Student: The target is TusD, a subunit of a sulfurtransferase complex from Methylomonas. Its sequence is: MKYAVQVNASPYASNAGLNACRFIQAALAAEHQILRVFFYKEGVYHAFRYAQPPEDEFSITRYWSALAEQYGVDLVVCISAAQRRGLLCLDEAARQGKQDDDTAPGFRIAGLGQWLEATLLADRSIVFG

The starting design is a 63-residue minibinder: QSEEAIAEMYRLLEDFDEEFEPLKEELKEVLESGGSDEEYERAFEKLQKLLDDFQEKIQRILQ

In silico complex, binder last:
């Protein structure tokens, strides 16, 4: 089966992200496909690289990055949700000489069209959060 | 799991598929034509409502 997954809740306030990771692990172990994971609303905080705990502690963000690296899971952060929450500030960051995004490795910034495409390609779409 | 819960789950899946079919055509049109930001947002909102409603109904059955 091919799945499109959406994560809408903050890792700091909800288990939705952990439940999504557990689902994805089980789906991959059962030889299903995860076409795309789309981070929307407060779910975009899963991609924030500057809030990482020490290397010897669990980090859901590092766990997502490992899924992207190891299994090629396509991790997409909603551009408008990221801008609204300070993860991406194209115009202001450029003027101040900063990088334009604060996302961890394996995440990419894109628009709502990437979620729409994923739902067309997938057999099932699931929302966490 | 009762036979009643299983039957209701199949009805919900059928209802979802019927509602999603016309939305699929809208999504294809928006993606193929390169729709405006507003067209993308409207299509997204319709999709999110359908998904949220479906998952809420499934959760009620499973509880």
């Amino acid at each position: 089966m091919k799945y499109a997954v959406q994560v809408n809740a903050s890792p700091y306030a909800s288990n939705a992200g952990l439940n999504a990771c557990r689902f994805i692990q089980a789906a991959l172990a059962a030889e299903h496909q995860i076409l795309r994971v789309f981070f929307y609303k407060e779910g975009v905080y899963h991609a924030f690289r500057y809030a990482q705990p020490p290397e010897d502690e669990f980090s859901i963000t590092r766990y997502w990055s490992a899924l992207a690296e190891q299994y090629g899971v396509d991790l997409v952060v909603c551009i408008s949700a990221a801008q609204r929450r300070g993860l991406l500030c194209l115009d202001e960051a450029a003027r101040q000489g900063k990088q334009d995004d604060d996302t961890a490795p394996g995440f990419r910034i894109a628009g709502l069209g990437q979620w729409l495409e994923a739902t067309l390609l997938a057999d099932r779409s699931i929302v966490f959060g | 799991q009762s036979e009643e819960a299983i039957a209701e789950m199949y009805r919900l899946l059928e209802d979802f598929d019927e509602e999603f079919e016309p939305l699929k055509e809208e999504l294809k049109e928006v993606l193929e034509s390169g729709g405006s930001d507003e067209e993308y947002e409207r299509a997204f909102e319709k999709l999110q409502k359908l998904l949220d409603d479906f998952q809420e109904k499934i959760q009620r059955i499973l509880q």

What is the site like?

Tutor: It combines a helical stretch of the target, including Leu112, Trp115, Leu116 and Leu120, with strand residues such as Phe38, Tyr40, Arg124 and Val127. All the structures and outcomes we discuss come from computation, not from experiment.

Student: What does Phe20Thr, in the binder's first helix, do?

Tutor: The starting design has no reliable placement on the target, so Phe20 has no assignable contacts. This design ranks lower than the start. It cannot be placed either, so contacts do not explain the drop.

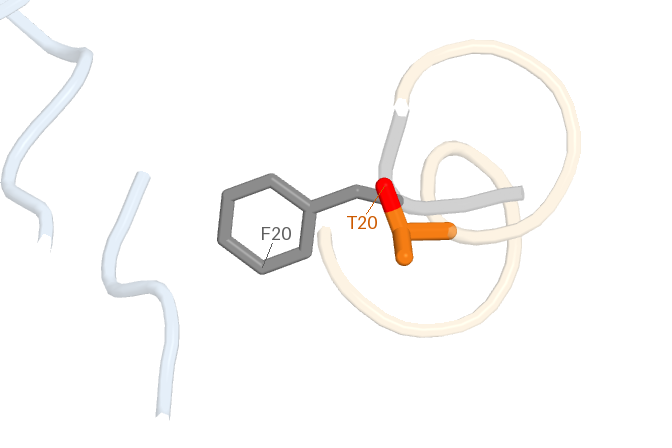
Phe20Thr is shown with the old side chain in gray and the new in orange, with no target residue (blue in other close-ups) near enough to draw. Here and below, any dashes link polar atoms that lie close in one sampled model; the description keeps to bonds found in a majority of the models.

Student: What about Leu27Tyr in the first helix with Phe44Val in the second?

Tutor: Their original contacts are likewise unknown. The pair ranks lower than the start, and the pose remains uncertain. One side chain grows while the other shrinks, and their effects cannot be separated.

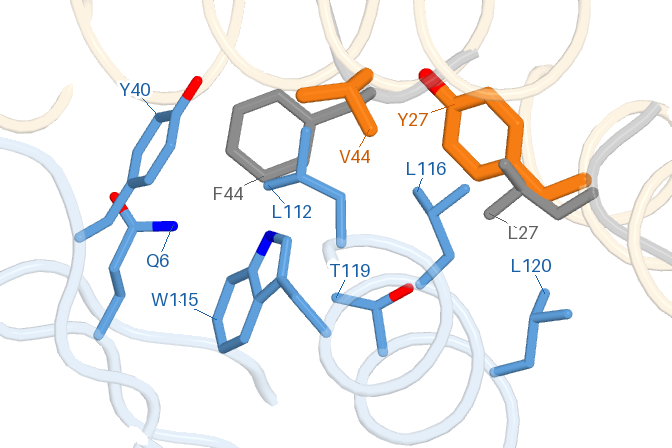
Phe44Val and Leu27Tyr are shown with target residues including Tyr40, Trp115, Leu116 and Leu120.

Student: And Gln48Trp, in the second helix?

Tutor: A polar amide with no established partner becomes a large aromatic ring. The result ranks below the start, with no trustworthy pose to suggest why.

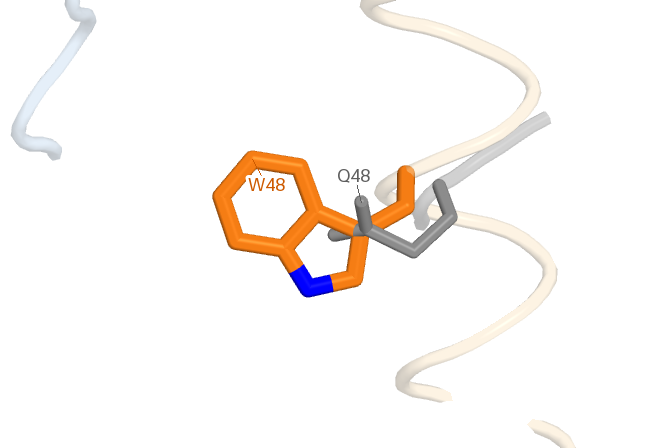
Gln48Trp is shown with no target residue close enough to draw.

Student: Suppose that helix takes Gln48Phe and Leu51Ile.

Tutor: That introduces a smaller ring and a beta-branched side chain, again where the old contacts are unknown. It ranks lower than the start and finds no dependable placement, leaving the cause open.

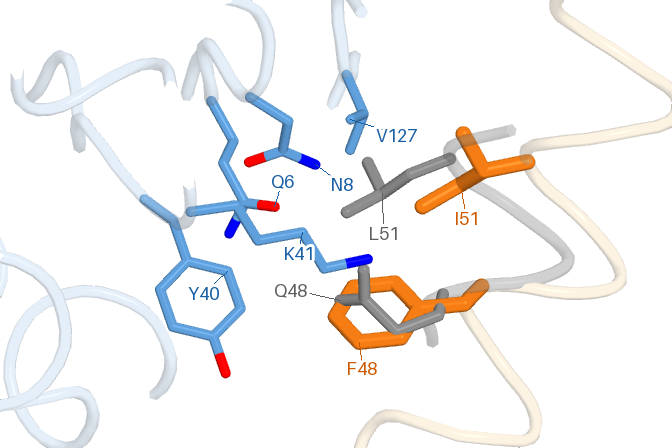
Leu51Ile and Gln48Phe are shown with target Gln6, Asn8, Tyr40, Lys41 and Val127.

Student: How do the binder substitutions Tyr40Leu and Gln55Asn fare?

Tutor: Both shrink second-helix residues whose contacts cannot be assigned. This design ranks far higher than the start and becomes the running best, so both substitutions carry forward. There is now a credible pose, in which binder Leu40 grazes target Gly113 and Leu116, and binder Asn55 just reaches target Val127. Leucine may fit against the target helix more easily than tyrosine, but such light contacts explain little, and neither substitution can take sole credit.

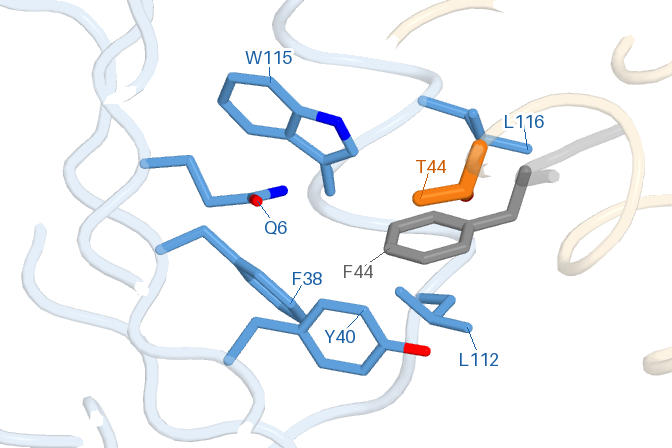
The binder's Phe44Thr is shown with target residues including Phe38, Tyr40 and Trp115.

Student: There is also Phe44Thr with Leu51Trp, made from the starting design just before that pair. How does it compare?

Tutor: Neither second-helix residue has assignable contacts in the start. That design ranks lower than the start and is not kept. Its pose is too uncertain to supply a reason.

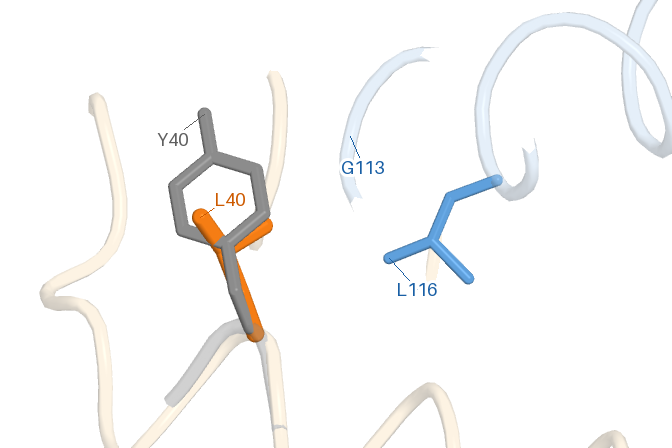
The binder's Tyr40Leu is shown with target Gly113 and Leu116.

Student: Building on Tyr40Leu and Gln55Asn, what happens with Phe44Ile and Leu51Thr?

Tutor: Binder Phe44 nestles among target Phe38, Tyr40, Leu112, Trp115 and Leu116, while binder Leu51 lies against target Trp115, Ser125 and Val127. The design ranks far lower than the running best and loses its defined pose. Both substitutions remove nonpolar surface, which probably leaves these patches poorly covered.

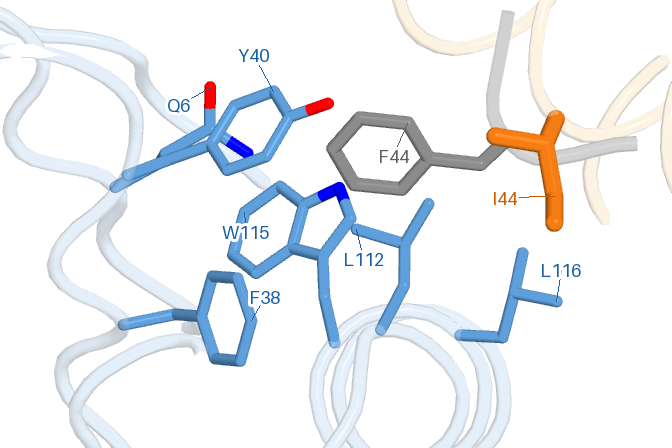
Phe44Ile is shown with target Gln6, Phe38, Tyr40, Leu112, Trp115 and Leu116.

Student: What does Leu31Phe do in the first helix?

Tutor: Binder Leu31 rests against target Leu116 and Glu117. With phenylalanine, the design ranks far below the running best and cannot be placed reliably. Both residues are hydrophobic, so the likely trouble is the ring's size or shape.

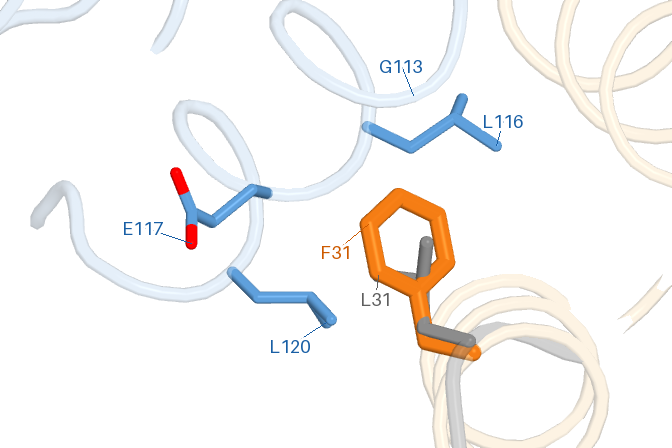
Leu31Phe is shown with target Gly113, Leu116, Glu117 and Leu120.

Student: And the same exchange in the second helix, Leu40Phe?

Tutor: Binder Leu40 only brushes target Gly113 and Leu116. This ranks far lower than the running best, and the pose becomes uncertain. Since the start, with tyrosine here, also lacks a clear pose, an aromatic ring may be too bulky so near the target helix.

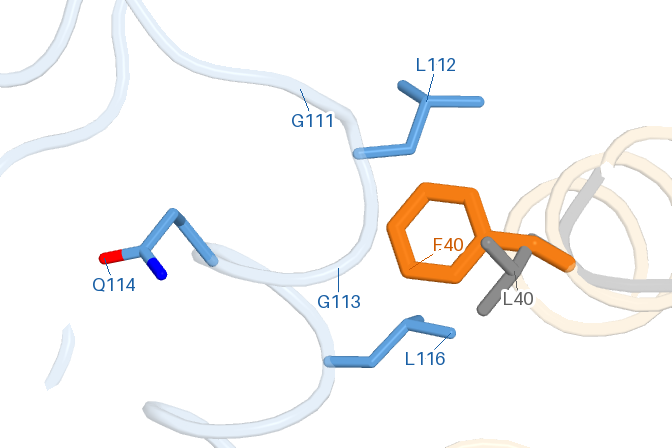
Leu40Phe is shown with target Gly111, Leu112, Gly113, Gln114 and Leu116.

Student: What comes of Phe44Met with Asn55Tyr?

Tutor: Binder Phe44 occupies the cluster around target Trp115, and binder Asn55 lightly meets target Val127. Against the running best, the pair ranks far lower, with no settled pose. Flexible methionine may replace a flat ring poorly, or tyrosine may crowd the target strand.

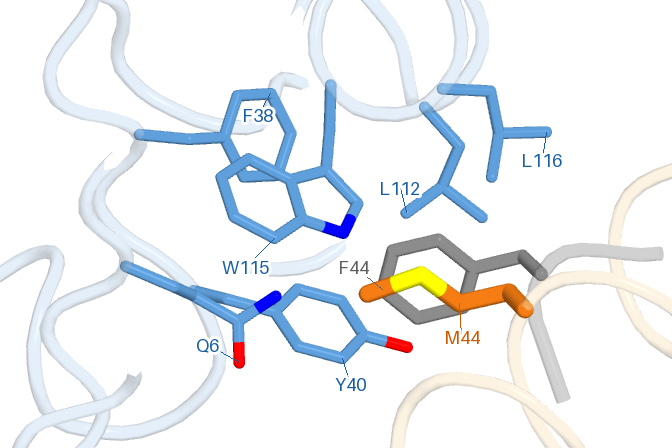
Phe44Met is shown with target residues including Phe38, Tyr40 and Trp115.

Student: What about Phe44Tyr alone?

Tutor: It adds just a hydroxyl to the ring that sits among the target's aromatics and leucines. The design ranks far lower than the running best and has no reliable placement. Plausibly the hydroxyl lacks room or a hydrogen-bond partner there.

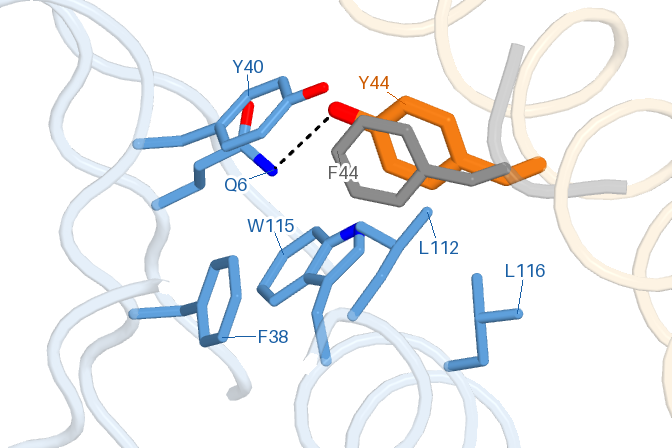
Phe44Tyr is shown with target residues including Phe38, Leu112 and Trp115.

Student: And Phe44Glu?

Tutor: The ring in that same cluster gives way to a carboxylate. This too ranks far below the running best, without a credible pose. Burying a charge among nonpolar groups is costly, which probably compounds the loss of the ring.

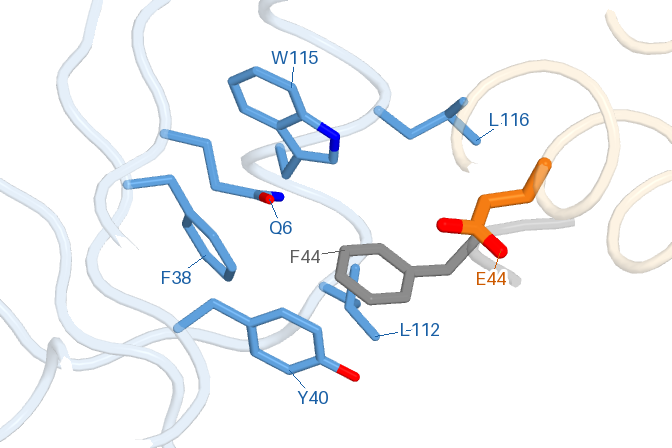
Phe44Glu is shown with target residues including Tyr40, Trp115 and Leu116.

Student: How do Asp17Trp and Lys28Trp fare in the first helix?

Tutor: Binder Asp17 forms a salt bridge with target Arg124, and binder Lys28 leans on target Leu120. Together the substitutions rank far lower than the running best. No new contacts can be trusted. The bulky rings may obstruct docking, though their effect cannot be separated from the loss of the original contacts.

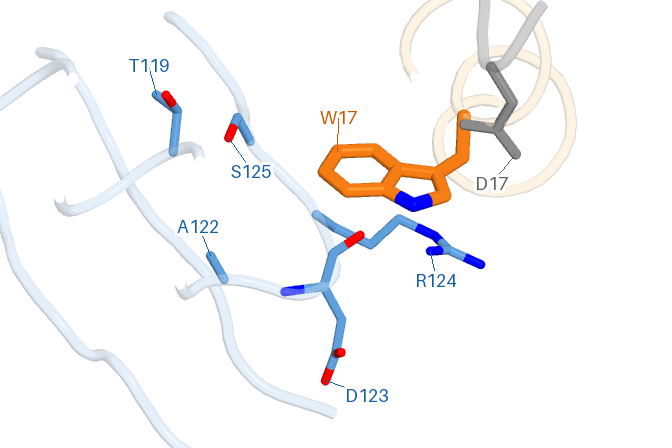
Asp17Trp is shown with target Thr119, Ala122, Asp123, Arg124 and Ser125.

Student: What about Leu13Arg, earlier in that helix?

Tutor: Binder Leu13 lies against target Arg124. The design ranks higher and becomes the running best, so Arg13 is kept. The new arginine still touches target Arg124, bringing two positive charges close, and binder Asp17 loses its salt bridge. Arginines can stack their flat ends, but these contacts do not really explain the gain.

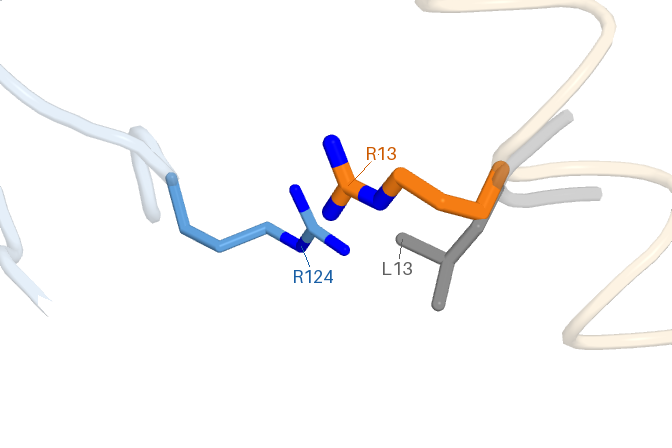
Leu13Arg is shown with target Arg124.

Student: What follows from Asp17Val with Glu41Met?

Tutor: Binder Asp17 now has no steady partner, while Glu41, in the binder's second helix, rests on target Leu112. This design ranks far lower than the running best, and its placement is uncertain. Valine suits helices poorly, and methionine may disturb the contact with target Leu112, so either could contribute.

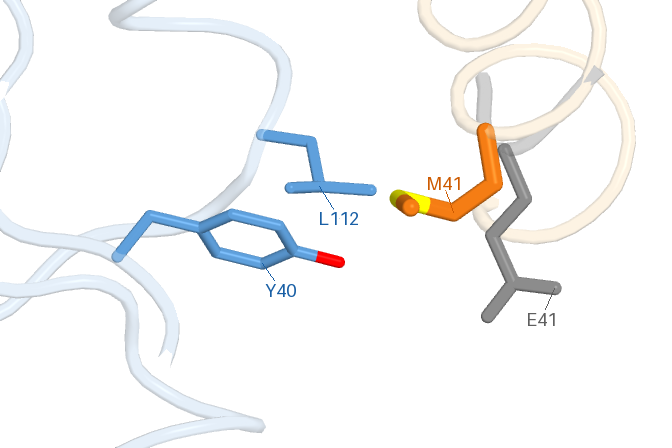
Glu41Met is shown with target Tyr40 and Leu112.

Student: What does Phe44Trp do?

Tutor: In the running best, binder Phe44 touches target Tyr40, Leu112, Trp115 and Leu116. Tryptophan ranks far lower and leaves no dependable pose. Smaller, more polar and larger replacements all appear in lower-ranking designs, suggesting that this pocket closely matches phenylalanine.

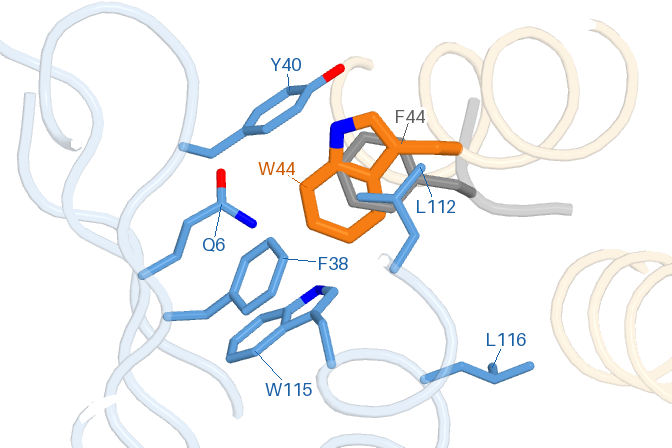
Phe44Trp is shown with target residues including Tyr40, Leu112, Trp115 and Leu116.

Student: And Leu27Ile with Glu38Ala?

Tutor: Binder Leu27, in the first helix, contacts target Leu116 and Leu120, while Glu38, in the second, has no lasting target contact. The pair ranks higher, and both substitutions enter the running best. Binder Ile27 meets the same two leucines, and Ala38 gains no partner. Isoleucine may fit more snugly, or alanine may steady the helix, but the contacts cannot tell us which.

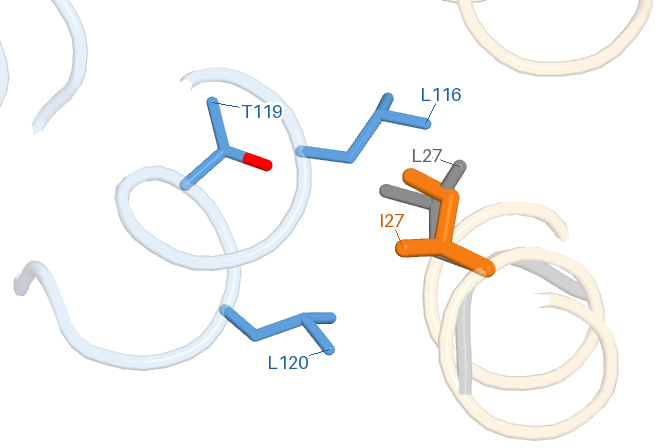
Leu27Ile is shown with target Leu116, Thr119 and Leu120.

Student: What about Glu19Ala, in the first helix?

Tutor: Binder Glu19 makes no consistent contact with the target. The design ranks about level with the running best, which stays as it is. Alanine finds no partner either, which probably explains the indifference.

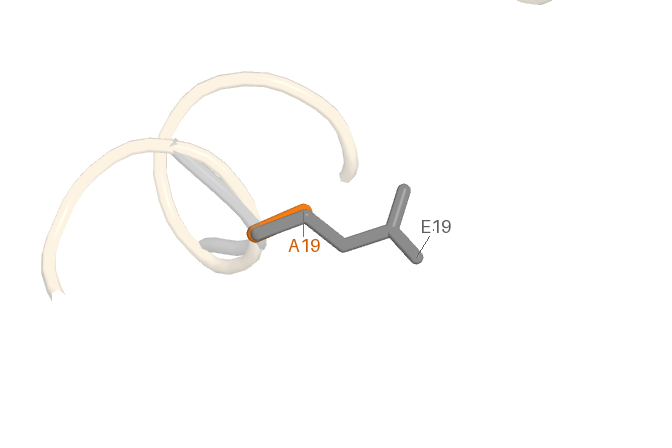
Glu19Ala is shown with no target residue close enough to draw.

Student: Which design is best overall?

Tutor: The one carrying Leu13Arg, Leu27Ile, Glu38Ala, Tyr40Leu and Gln55Asn. It ranks far higher than the start and has a confidently predicted interface. Its sequence is: QSEEAIAEMYRLREDFDEEFEPLKEEIKEVLESGGSDAELERAFEKLQKLLDDFNEKIQRILQ

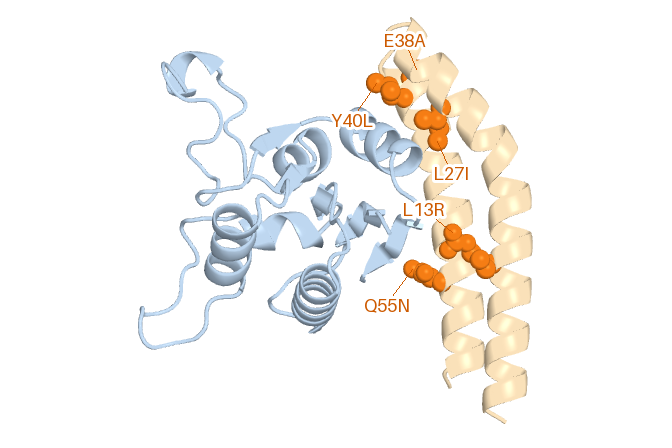
The whole final complex is shown with the target in pale blue, the binder in pale orange and the side chains that differ from the start as orange spheres.

Student: So what does this target want from a binder?

Tutor: The predictions favor a closely fitted nonpolar face spanning two helices. On the binder's second helix, Phe44 sits among target Phe38, Tyr40, Leu112 and Trp115. Binder Leu47 meets target Trp115 and Thr119, and binder Leu51 meets target Ser125 and Val127. On the first helix, Ile27 and Leu31 cover target Leu116, Phe20 touches target Thr119, and the long side chains of Lys24 and Lys28 lie on target Leu120.

Polar residues complete the modelled interface. Binder Gln48 hydrogen-bonds to target Gln6 and Trp115, and binder Asn55 to the backbone of target Val127. Arginine is preferred to leucine at binder position 13, for unclear reasons.

Above all, the predictions favor keeping phenylalanine at binder position 44 and leucine at 31 and 40. They disfavor a hydroxyl, a negative charge or a larger ring at 44, and an aromatic ring in place of either leucine.